Student: The target is a predicted redox protein from Prochlorococcus, and the binder is a nanobody. Each chain is numbered sequentially from its first residue.
Target sequence: MIKSIDLRGTPCPINFVRCRLELEKLNDEQILQIDLDRGEPEEMVLSGLKDEGHNIQIILEEKDWIRLRIISNARD
Starting nanobody: QVQLQESGGGTVQPGGSLKLSCSAAPEFLEVANLMGWFRQAPGQEREFVAGIFASKGSTYYADSVKGRFTISRDNAMNAVYLQMNSVKAEDTAVYYCAALQIILDDDEDSDHFYWGQGTQVTVSS

A model of the two together, with the target as the first chain:
Amino acid sequence: MIKSIDLRGTPCPINFVRCRLELEKLNDEQILQIDLDRGEPEEMVLSGLKDEGHNIQIILEEKDWIRLRIISNARD
Amino acid sequence: QVQLQESGGGTVQPGGSLKLSCSAAPEFLEVANLMGWFRQAPGQEREFVAGIFASKGSTYYADSVKGRFTISRDNAMNAVYLQMNSVKAEDTAVYYCAALQIILDDDEDSDHFYWGQGTQVTVSS
């Protein structure tokens, strides 16, 4: 089951904080999908989540935005 | 009633160092998702500088300050610090301590920013 949030237009660091809070709320059956503006939002969220050990899948890459799916890492 | 209070601002030479402090009520340190620093130079918008997350203490920095500034926090002293090293003229700004509390509600999410009054940092050659 996929929970989706749209973080386009959301400035850093709010976008990253929202993403982390949603990940903490997921159960084992849920995947978080997020939409981000390209550039700094993309870089901040990707690097932050990878540093915390989350698995990230790129679903769509558009000119001005990107869609990611994140699976909460049980090792976290 | 609960306030964030900055201190430690002042004048520093390029290449020098300065440490900013932010005292916060203990309640902020327990409930804020992120504590951090923003800055605003004359005629510009307030920009993010550095943040420290409550849950794991992870830190994040704006690209313009990476490698030069370090954020830290001391729960016993109810304080967050910004160590500014290798300062440049472009670091001249009013620095604001901030607390970000995001509440995820099934019906409606909300973001709450809480700000201190600011402390001036001036880098002069």

Tutor: Every structure and every binding effect we discuss is computed; nothing here has been measured.

Student: The first mutant carries Tyr60Gly in CDR2 and Asp106Tyr in CDR3. How does it compare with the starting design?

Tutor: The predictions call it a draw, so the starting design remains the parent. Neither version has a reliable modelled pose, so the contacts can't say why removing one aromatic side chain and adding another makes no difference.

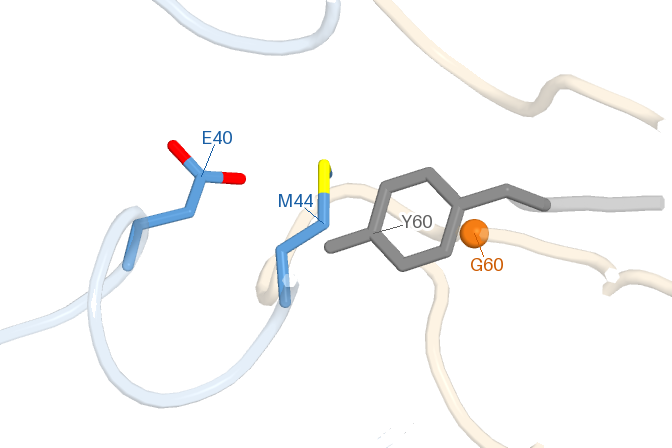
Close-up of Tyr60Gly, with target residues Glu40 and Met44 drawn; the old side chain is gray, the new one orange and the target's residues blue. Throughout, dashed lines are the polar contacts of just the one model drawn; a bond that most other predictions lack is treated as absent in the text.

Student: The next mutant has four substitutions: Leu34Asp in CDR1, Ser58Met in CDR2, and Leu104Val and Ser110Ala in CDR3. What happens?

Tutor: The modelled interface deteriorates, and the parent is unchanged. Leu34Asp puts a charge where there was a greasy side chain, while the other three are milder changes in size or polarity. With no dependable pose before or after, the loss can't be pinned on any one of them.

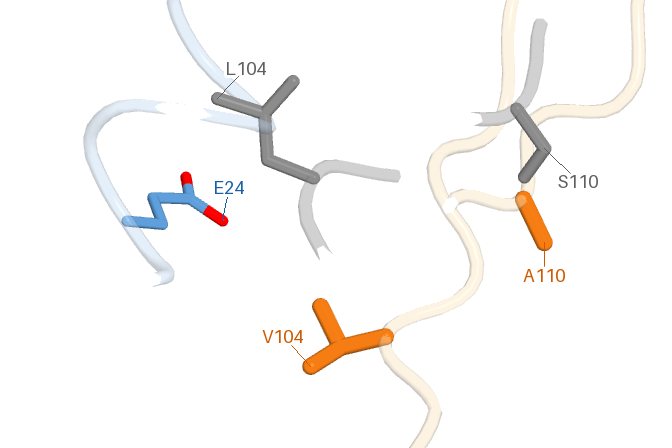
Close-up of Leu104Val and Ser110Ala, with target residue Glu24 drawn.

Student: Now a single substitution, Tyr60Leu, in CDR2. Does position 60 prefer leucine?

Tutor: In this parent, yes: the mutant is a better predicted binder and becomes the new parent. It also has a usable pose, in which Leu60 lies against the target's Phe16 and Met44. Both are nonpolar, so a greasy partner probably suits them. We can't list what Tyr60 was touching before, because the earlier pose was unreliable.

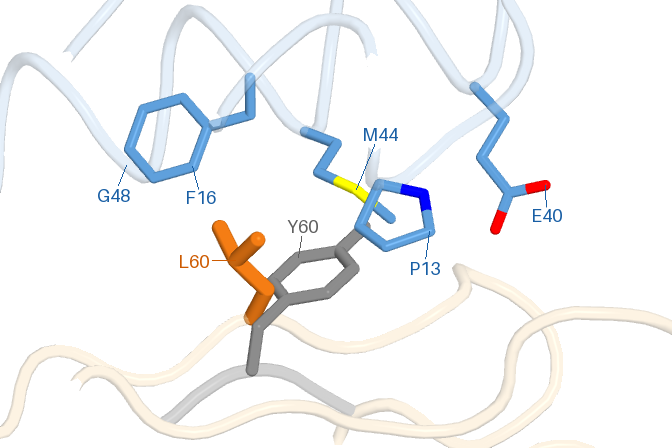
Close-up of Tyr60Leu, with target residues Pro13, Phe16, Glu40, Met44 and Gly48 drawn.

Student: With Leu60 in place, the next mutant combines Phe28Ile and Met35Leu in CDR1 with Lys56Gly in CDR2. What is the result?

Tutor: A predicted gain, and all three substitutions are carried forward. Positions 28 and 35 have no steady contact with the target in either version. Lys56 sat near the target's Arg20, positive beside positive. Gly56 removes that charge and only grazes Arg20, while the backbone of the binder's Ser55 now hydrogen-bonds to Arg20. Relief of repulsion is a plausible reason, though the three changes were not separated. One contact goes the other way: the binder's Asp109 no longer touches Arg18.

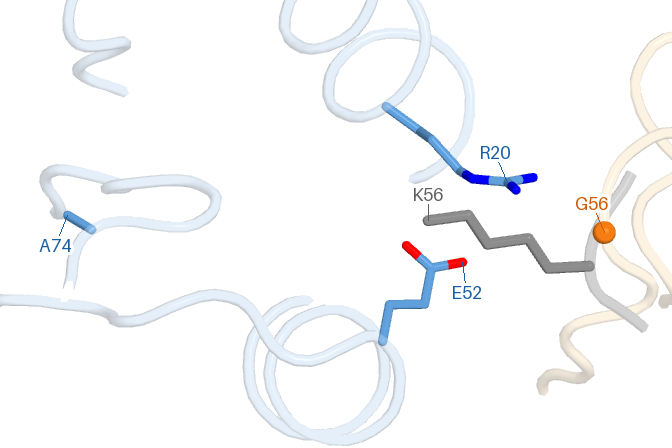
Close-up of Lys56Gly, with target residues Arg20, Glu52 and Ala74 drawn.

Student: Next come Ser55Arg in CDR2 and Ile102Val in CDR3. Is trading that Ser55 contact worthwhile?

Tutor: The pair is computed to be favorable, and it becomes the parent. Ser55's backbone hydrogen bond to Arg20 disappears from the model, but Arg55 forms a salt bridge with the target's Glu24, a natural match of opposite charges. Val102 keeps Val17 and Leu21 but gives up the contacts Ile102 made with Ile14 and Arg18. Nearby, the binder's Leu100 now reaches Pro13. The new salt bridge may drive the gain, but the two substitutions arrived together.

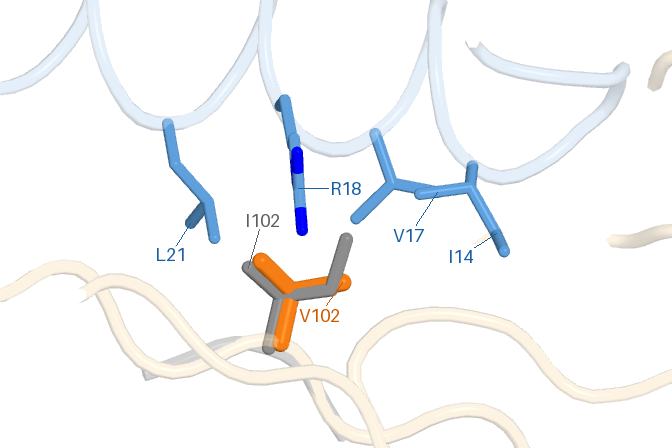
Close-up of Ile102Val, with target residues Ile14, Val17, Arg18 and Leu21 drawn.

Student: What if Val102Ile reverses that CDR3 change, alongside Asp111Phe in the same loop?

Tutor: The modelled interaction gets weaker, so Val102 and Asp111 stay. Ile102 regains Arg18 while keeping Val17 and Leu21. Asp111, however, had both touched Ile14 and formed a salt bridge with Arg18; Phe111 keeps only Ile14. Losing that charge pairing is a likely cost, since phenylalanine cannot replace it. Leu100 also loses Pro13, and the share owed to each substitution is unknown.

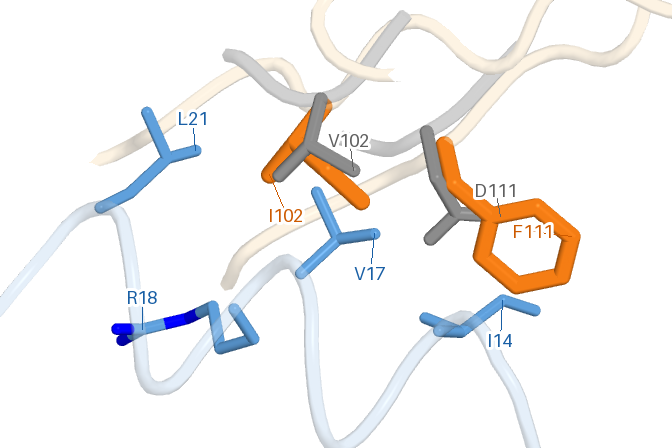
Close-up of Val102Ile and Asp111Phe, with target residues Ile14, Val17, Arg18 and Leu21 drawn.

Student: The following mutant has Asn33Thr in CDR1, Ser58Gly and Leu60Tyr in CDR2, and Asp109Leu in CDR3. So tyrosine returns at position 60. How does the set do?

Tutor: It is a better predicted binder, and all four substitutions enter the parent. Tyr60 covers Phe16 and Met44 as Leu60 did, adds Gly48, and hydrogen-bonds to Glu52. Asp109 had been close to the target's Glu22, negative near negative; Leu109 instead rests on Ile14 and Arg18. Losing that clash of charges may help. Thr33 swaps Val17 for Leu21, while Gly58 gives up Ser58's hydrogen bond to Glu52. Elsewhere, the binder's Leu34 and Phe48 now reach Phe16, though Leu100 loses Pro13 and Val17. No single substitution can claim the gain.

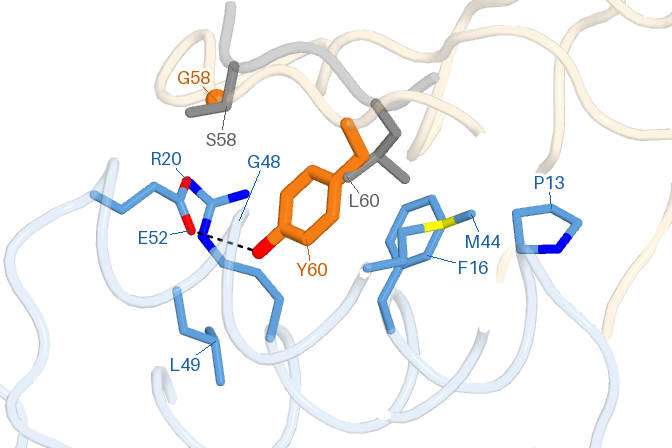
Close-up of Leu60Tyr and Ser58Gly, with target residues Pro13, Phe16, Arg20, Met44, Gly48, Leu49 and Glu52 drawn.

Student: Next are Gly56Leu in CDR2 and Phe113Leu in CDR3. Do two extra leucines help?

Tutor: No, there is a large predicted loss, and the parent stands. In the parent, Gly56 just grazes Arg20 and Phe113 rests on Pro13. The mutant has no trustworthy pose, so we can see what is at stake but not which leucine does the damage.

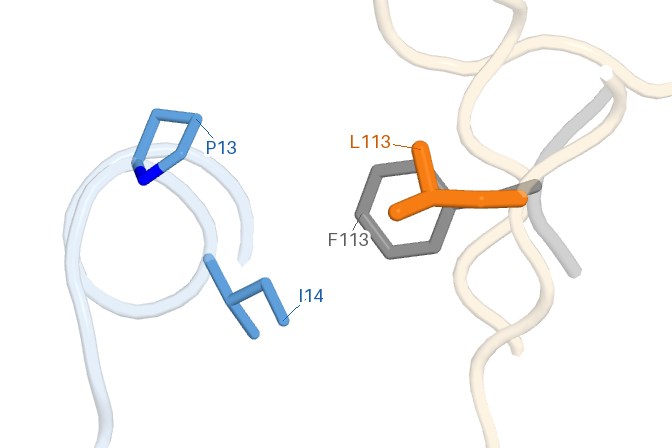
Close-up of Phe113Leu, with target residues Pro13 and Ile14 drawn.

Student: And Phe53Gly in CDR2 with Asp107Pro in CDR3?

Tutor: The modelled interface deteriorates sharply, so neither is kept. Phe53 covers the target's Phe16, Val17 and Arg20, and glycine has no side chain to do that. Asp107 forms a salt bridge with Lys3, which uncharged proline cannot make, and its backbone hydrogen-bonds to Arg18. Either loss could matter. The mutant's own pose is unreliable, so their shares stay open.

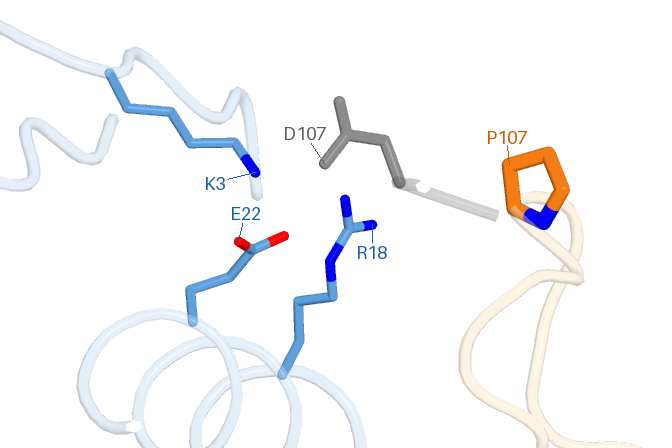
Close-up of Asp107Pro, with target residues Lys3, Arg18 and Glu22 drawn.

Student: Four at once again: Arg55Pro and Gly58Lys in CDR2, Leu104Phe and Asp106Ser in CDR3. What do the predictions say?

Tutor: This mutant is a far poorer predicted binder, and the parent holds. In the parent, Arg55's backbone hydrogen-bonds to Arg20, and Leu104 packs against Arg18, Leu21 and Glu22. Gly58 and Asp106 make only slight contact, with Glu52 and Lys25 respectively. No dependable pose survives, so the loss belongs to the group.

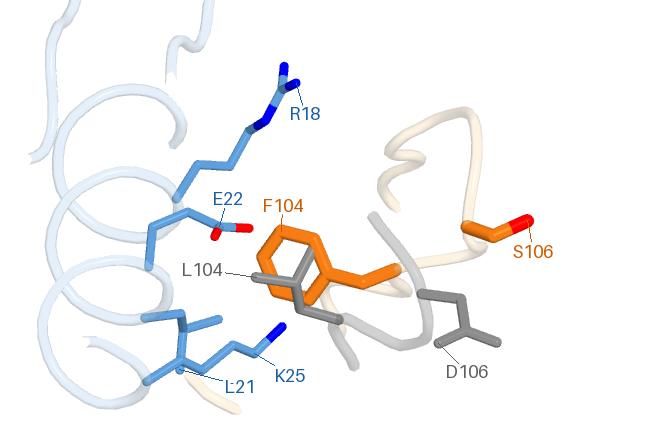
Close-up of Leu104Phe and Asp106Ser, with target residues Arg18, Leu21, Glu22 and Lys25 drawn.

Student: Now Ala54Val in CDR2 with Phe113Tyr in CDR3. Both look modest. Do they matter?

Tutor: Yes, the modelled interaction gets stronger, and this mutant becomes the parent. The direct contacts don't explain it well. Position 54 has no steady contact with the target before or after, and Tyr113 touches Pro13 and Ile14 only lightly, where Phe113 packed on Pro13. The clearest gain is elsewhere: the binder's framework residue Lys66 now forms a salt bridge with Asp51.

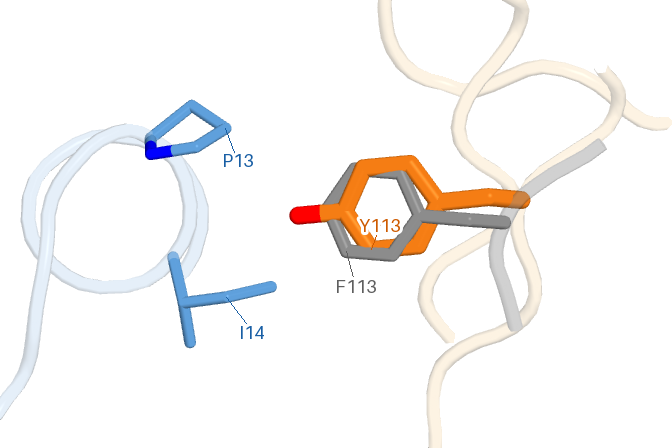
Close-up of Phe113Tyr, with target residues Pro13 and Ile14 drawn.

Student: The next mutant changes Gly56Arg and Tyr60Glu in CDR2, plus Leu104Ile in CDR3. Can position 60 take a negative charge?

Tutor: Not in this company: the combination is computed to be strongly unfavorable, and the parent is kept. Glu60 still touches Phe16 and Met44 but loses Gly48 and the hydrogen bond to Glu52, and it sits close to Asp51, another acid. That repulsion probably hurts. Arg56 gains contact with Glu24, and Ile104 keeps all of Leu104's partners, yet Leu34 and Phe48 both lose Phe16. The three effects can't be separated.

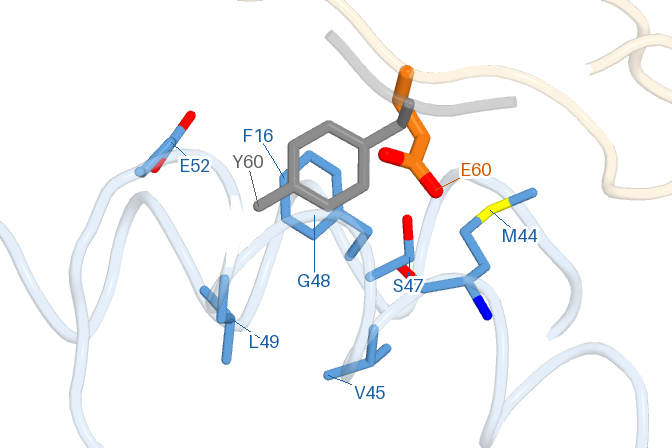
Close-up of Tyr60Glu, with target residues Phe16, Met44, Val45, Ser47, Gly48, Leu49 and Glu52 drawn.

Student: Leucine did well at position 60 earlier. What about Tyr60Leu again, now with Thr33His in CDR1 and Gly57Ser in CDR2?

Tutor: This time there is a large predicted loss, and Tyr60 stays. Leu60 touches Pro13, Phe16 and Met44, but it can't replace the side-chain hydrogen bond from Tyr60 to Glu52. His33 actually packs more firmly on Val17 and Leu21, while Ser57 loses Gly57's light touch on Arg20. Leu34 and Phe48 let go of Phe16, and the Lys66 salt bridge with Asp51 vanishes. Leucine's earlier success came in a different parent, and here it has two companions, so it can't take the blame alone.

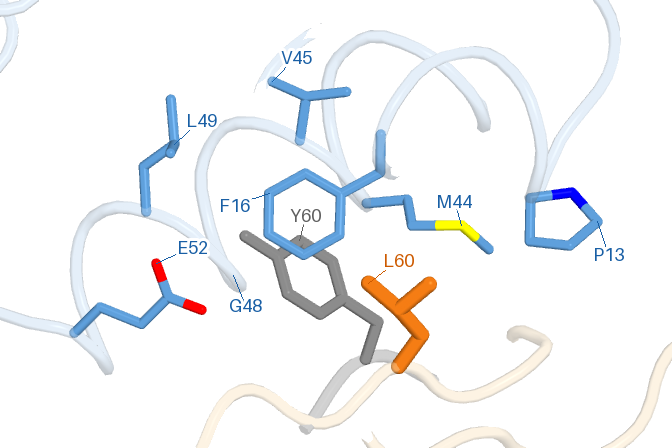
Close-up of Tyr60Leu, with target residues Pro13, Phe16, Met44, Val45, Gly48, Leu49 and Glu52 drawn.

Student: Next, Val31Ile in CDR1, Gly58Ser in CDR2, and Ile103Thr and Tyr113Leu in CDR3?

Tutor: A much poorer predicted binder, so the parent is unchanged. Positions 31 and 103 have no steady target contact either way. Ser58 keeps a slight touch on Glu52 but loses Arg20, and Leu113 loses Tyr113's light contacts with Pro13 and Ile14. Leu34 and Phe48 again leave Phe16, and Arg55's backbone hydrogen bond to Arg20 goes too. These small direct changes don't obviously account for so large a drop.

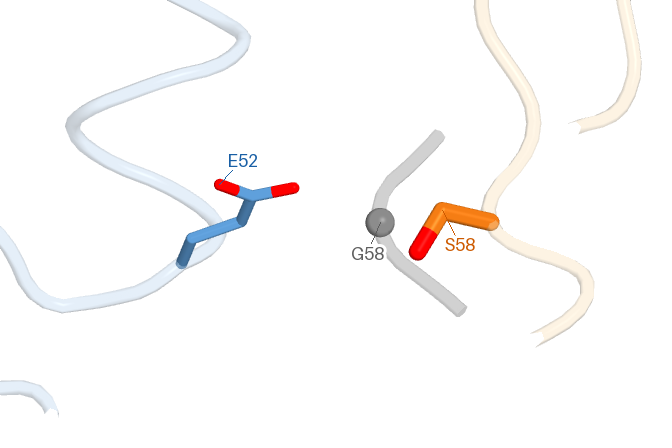
Close-up of Gly58Ser, with target residue Glu52 drawn.

Student: A single substitution now: Gly57Leu in CDR2. Is there room for a side chain?

Tutor: The predictions show a loss, though not a drastic one, and Gly57 remains. Leu57 gains a backbone hydrogen bond to Arg20, but Tyr60 loses its hydrogen bond to Glu52. Perhaps the bulkier residue disturbs its neighbors in the loop.

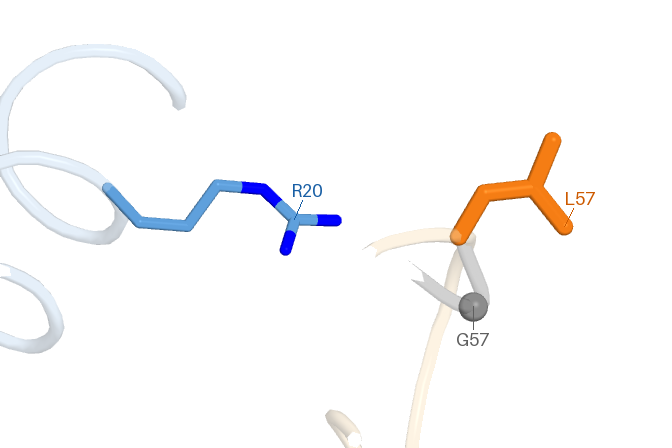
Close-up of Gly57Leu, with target residue Arg20 drawn.

Student: What about larger aromatics in CDR3, Leu100Tyr with Leu104Trp?

Tutor: The modelled interface deteriorates badly, and both leucines stay. Leu100 packs on Ile14, and Leu104 on Arg18, Leu21 and Glu22. Bulk may be the problem, but the mutant has no reliable pose to confirm it or to separate the two.

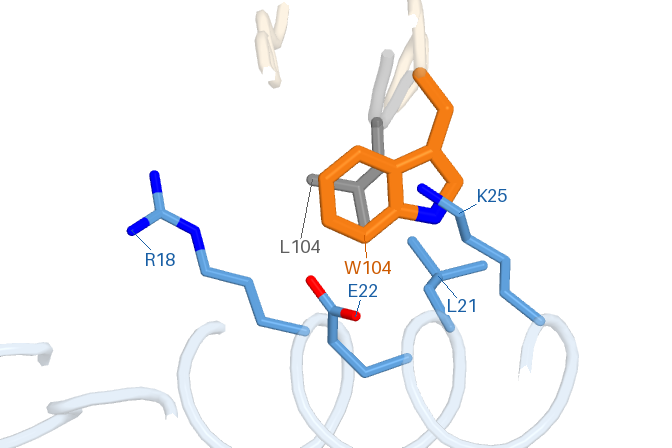
Close-up of Leu104Trp, with target residues Arg18, Leu21, Glu22 and Lys25 drawn.

Student: Phe53Trp, alone in CDR2, keeps an aromatic ring. Is that enough?

Tutor: No, it brings a large predicted loss, and Phe53 is retained. Trp53 still packs on Val17 and Arg20 but loses Phe16, and so do Leu34 and Phe48. Tyr60 picks up a hydrogen bond to Arg20 and Leu104 reaches Lys25, without rescuing the prediction. Tryptophan is probably too large here.

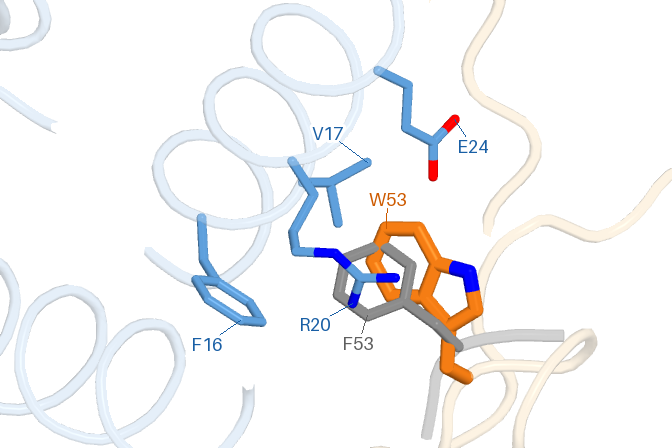
Close-up of Phe53Trp, with target residues Phe16, Val17, Arg20 and Glu24 drawn.

Student: Then does something smaller work, with Phe53Leu alone?

Tutor: That is also computed to be highly unfavorable, so the parent keeps Phe53. Leu53 holds on to Arg20 but loses Phe16 and Val17, likely because it is smaller and lacks the ring. Arg55's backbone hydrogen bond to Arg20 and the Lys66 salt bridge with Asp51 disappear as well.

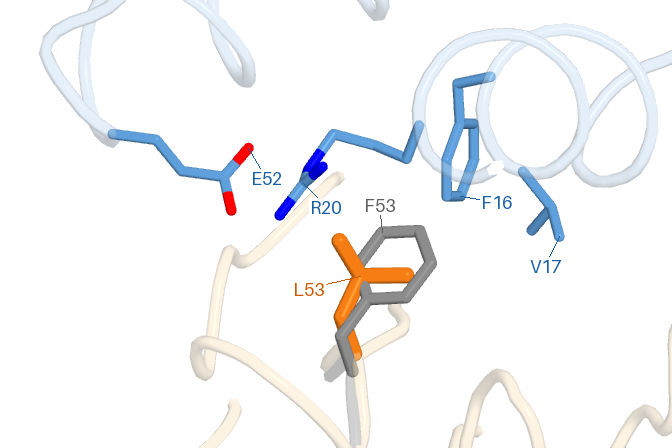
Close-up of Phe53Leu, with target residues Phe16, Val17, Arg20 and Glu52 drawn.

Student: And Tyr113Arg, alone in CDR3?

Tutor: The prediction hardly moves, so the parent stays as it is. Arg113 grazes Pro13 and Ile14 just as Tyr113 does. Leu34 loses Pro13 and Leu100 loses Ile14, yet the overall prediction holds level. Such light contact may explain why this position tolerates the swap.

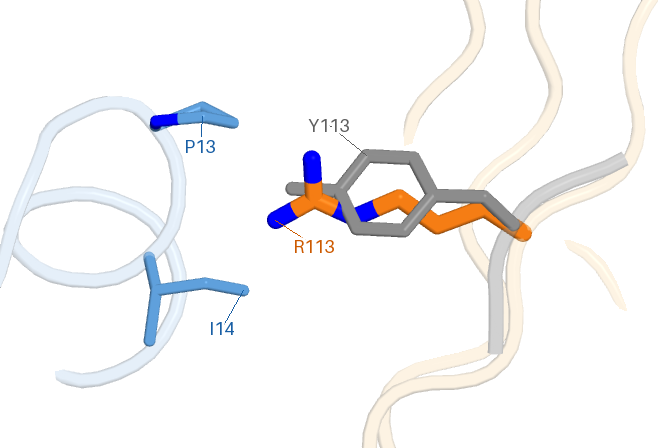
Close-up of Tyr113Arg, with target residues Pro13 and Ile14 drawn.

Student: Which design is best overall, then?

Tutor: The parent that gained Ala54Val and Phe113Tyr is never overtaken. It is a far better predicted binder than the starting design, and its modelled pose is confident.
Final nanobody: QVQLQESGGGTVQPGGSLKLSCSAAPEILEVATLLGWFRQAPGQEREFVAGIFVRGGGTYYADSVKGRFTISRDNAMNAVYLQMNSVKAEDTAVYYCAALQVILDDDELSDHYYWGQGTQVTVSS

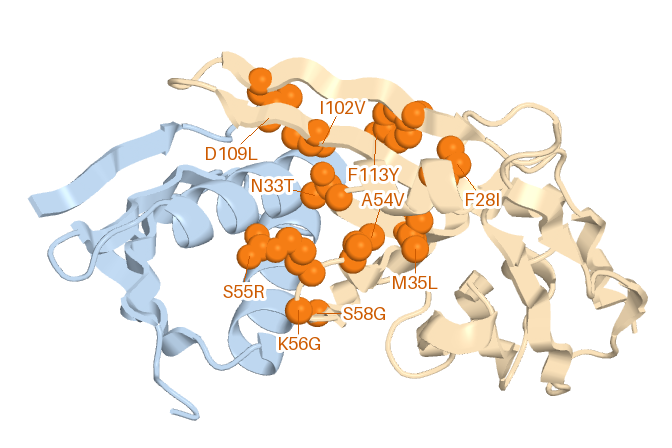
The whole final complex, with the target in pale blue, the binder in pale orange, and the side chains that differ from the start as orange spheres.

Student: What does this target want from a binder?

Tutor: The predictions favor a greasy core ringed by well-placed polar and charged groups. Phe53 is the best-supported position: tryptophan and leucine each fail there alone, so the patch formed by the target's Phe16, Val17 and Arg20 seems to want phenylalanine itself. Around it, the binder's Leu34 and Phe48 also cover Phe16, while Leu100, Val102, Leu104 and Leu109 supply nonpolar contacts along Ile14, Val17, Arg18 and Leu21. No replacement of Leu104 appears in an improved mutant, though each was tested in company.

At position 60, the predictions favor a side chain that covers Phe16 and Met44. Leucine can do this, but tyrosine also reaches Glu52 and belongs to the best design. Charges should be opposite to their partners: Arg55 with Glu24, Lys66 with Asp51, Asp107 with Lys3. The predictions give reason to avoid a positive side chain at position 56 near Arg20, or an acid at position 60 near Asp51 or at 109 near Glu22, although those substitutions were never tested alone. Gly57 is best left small, as leucine alone weakens the prediction. Position 113 is more forgiving, accepting tyrosine or arginine, but leucine there appears only in mutants that do much worse.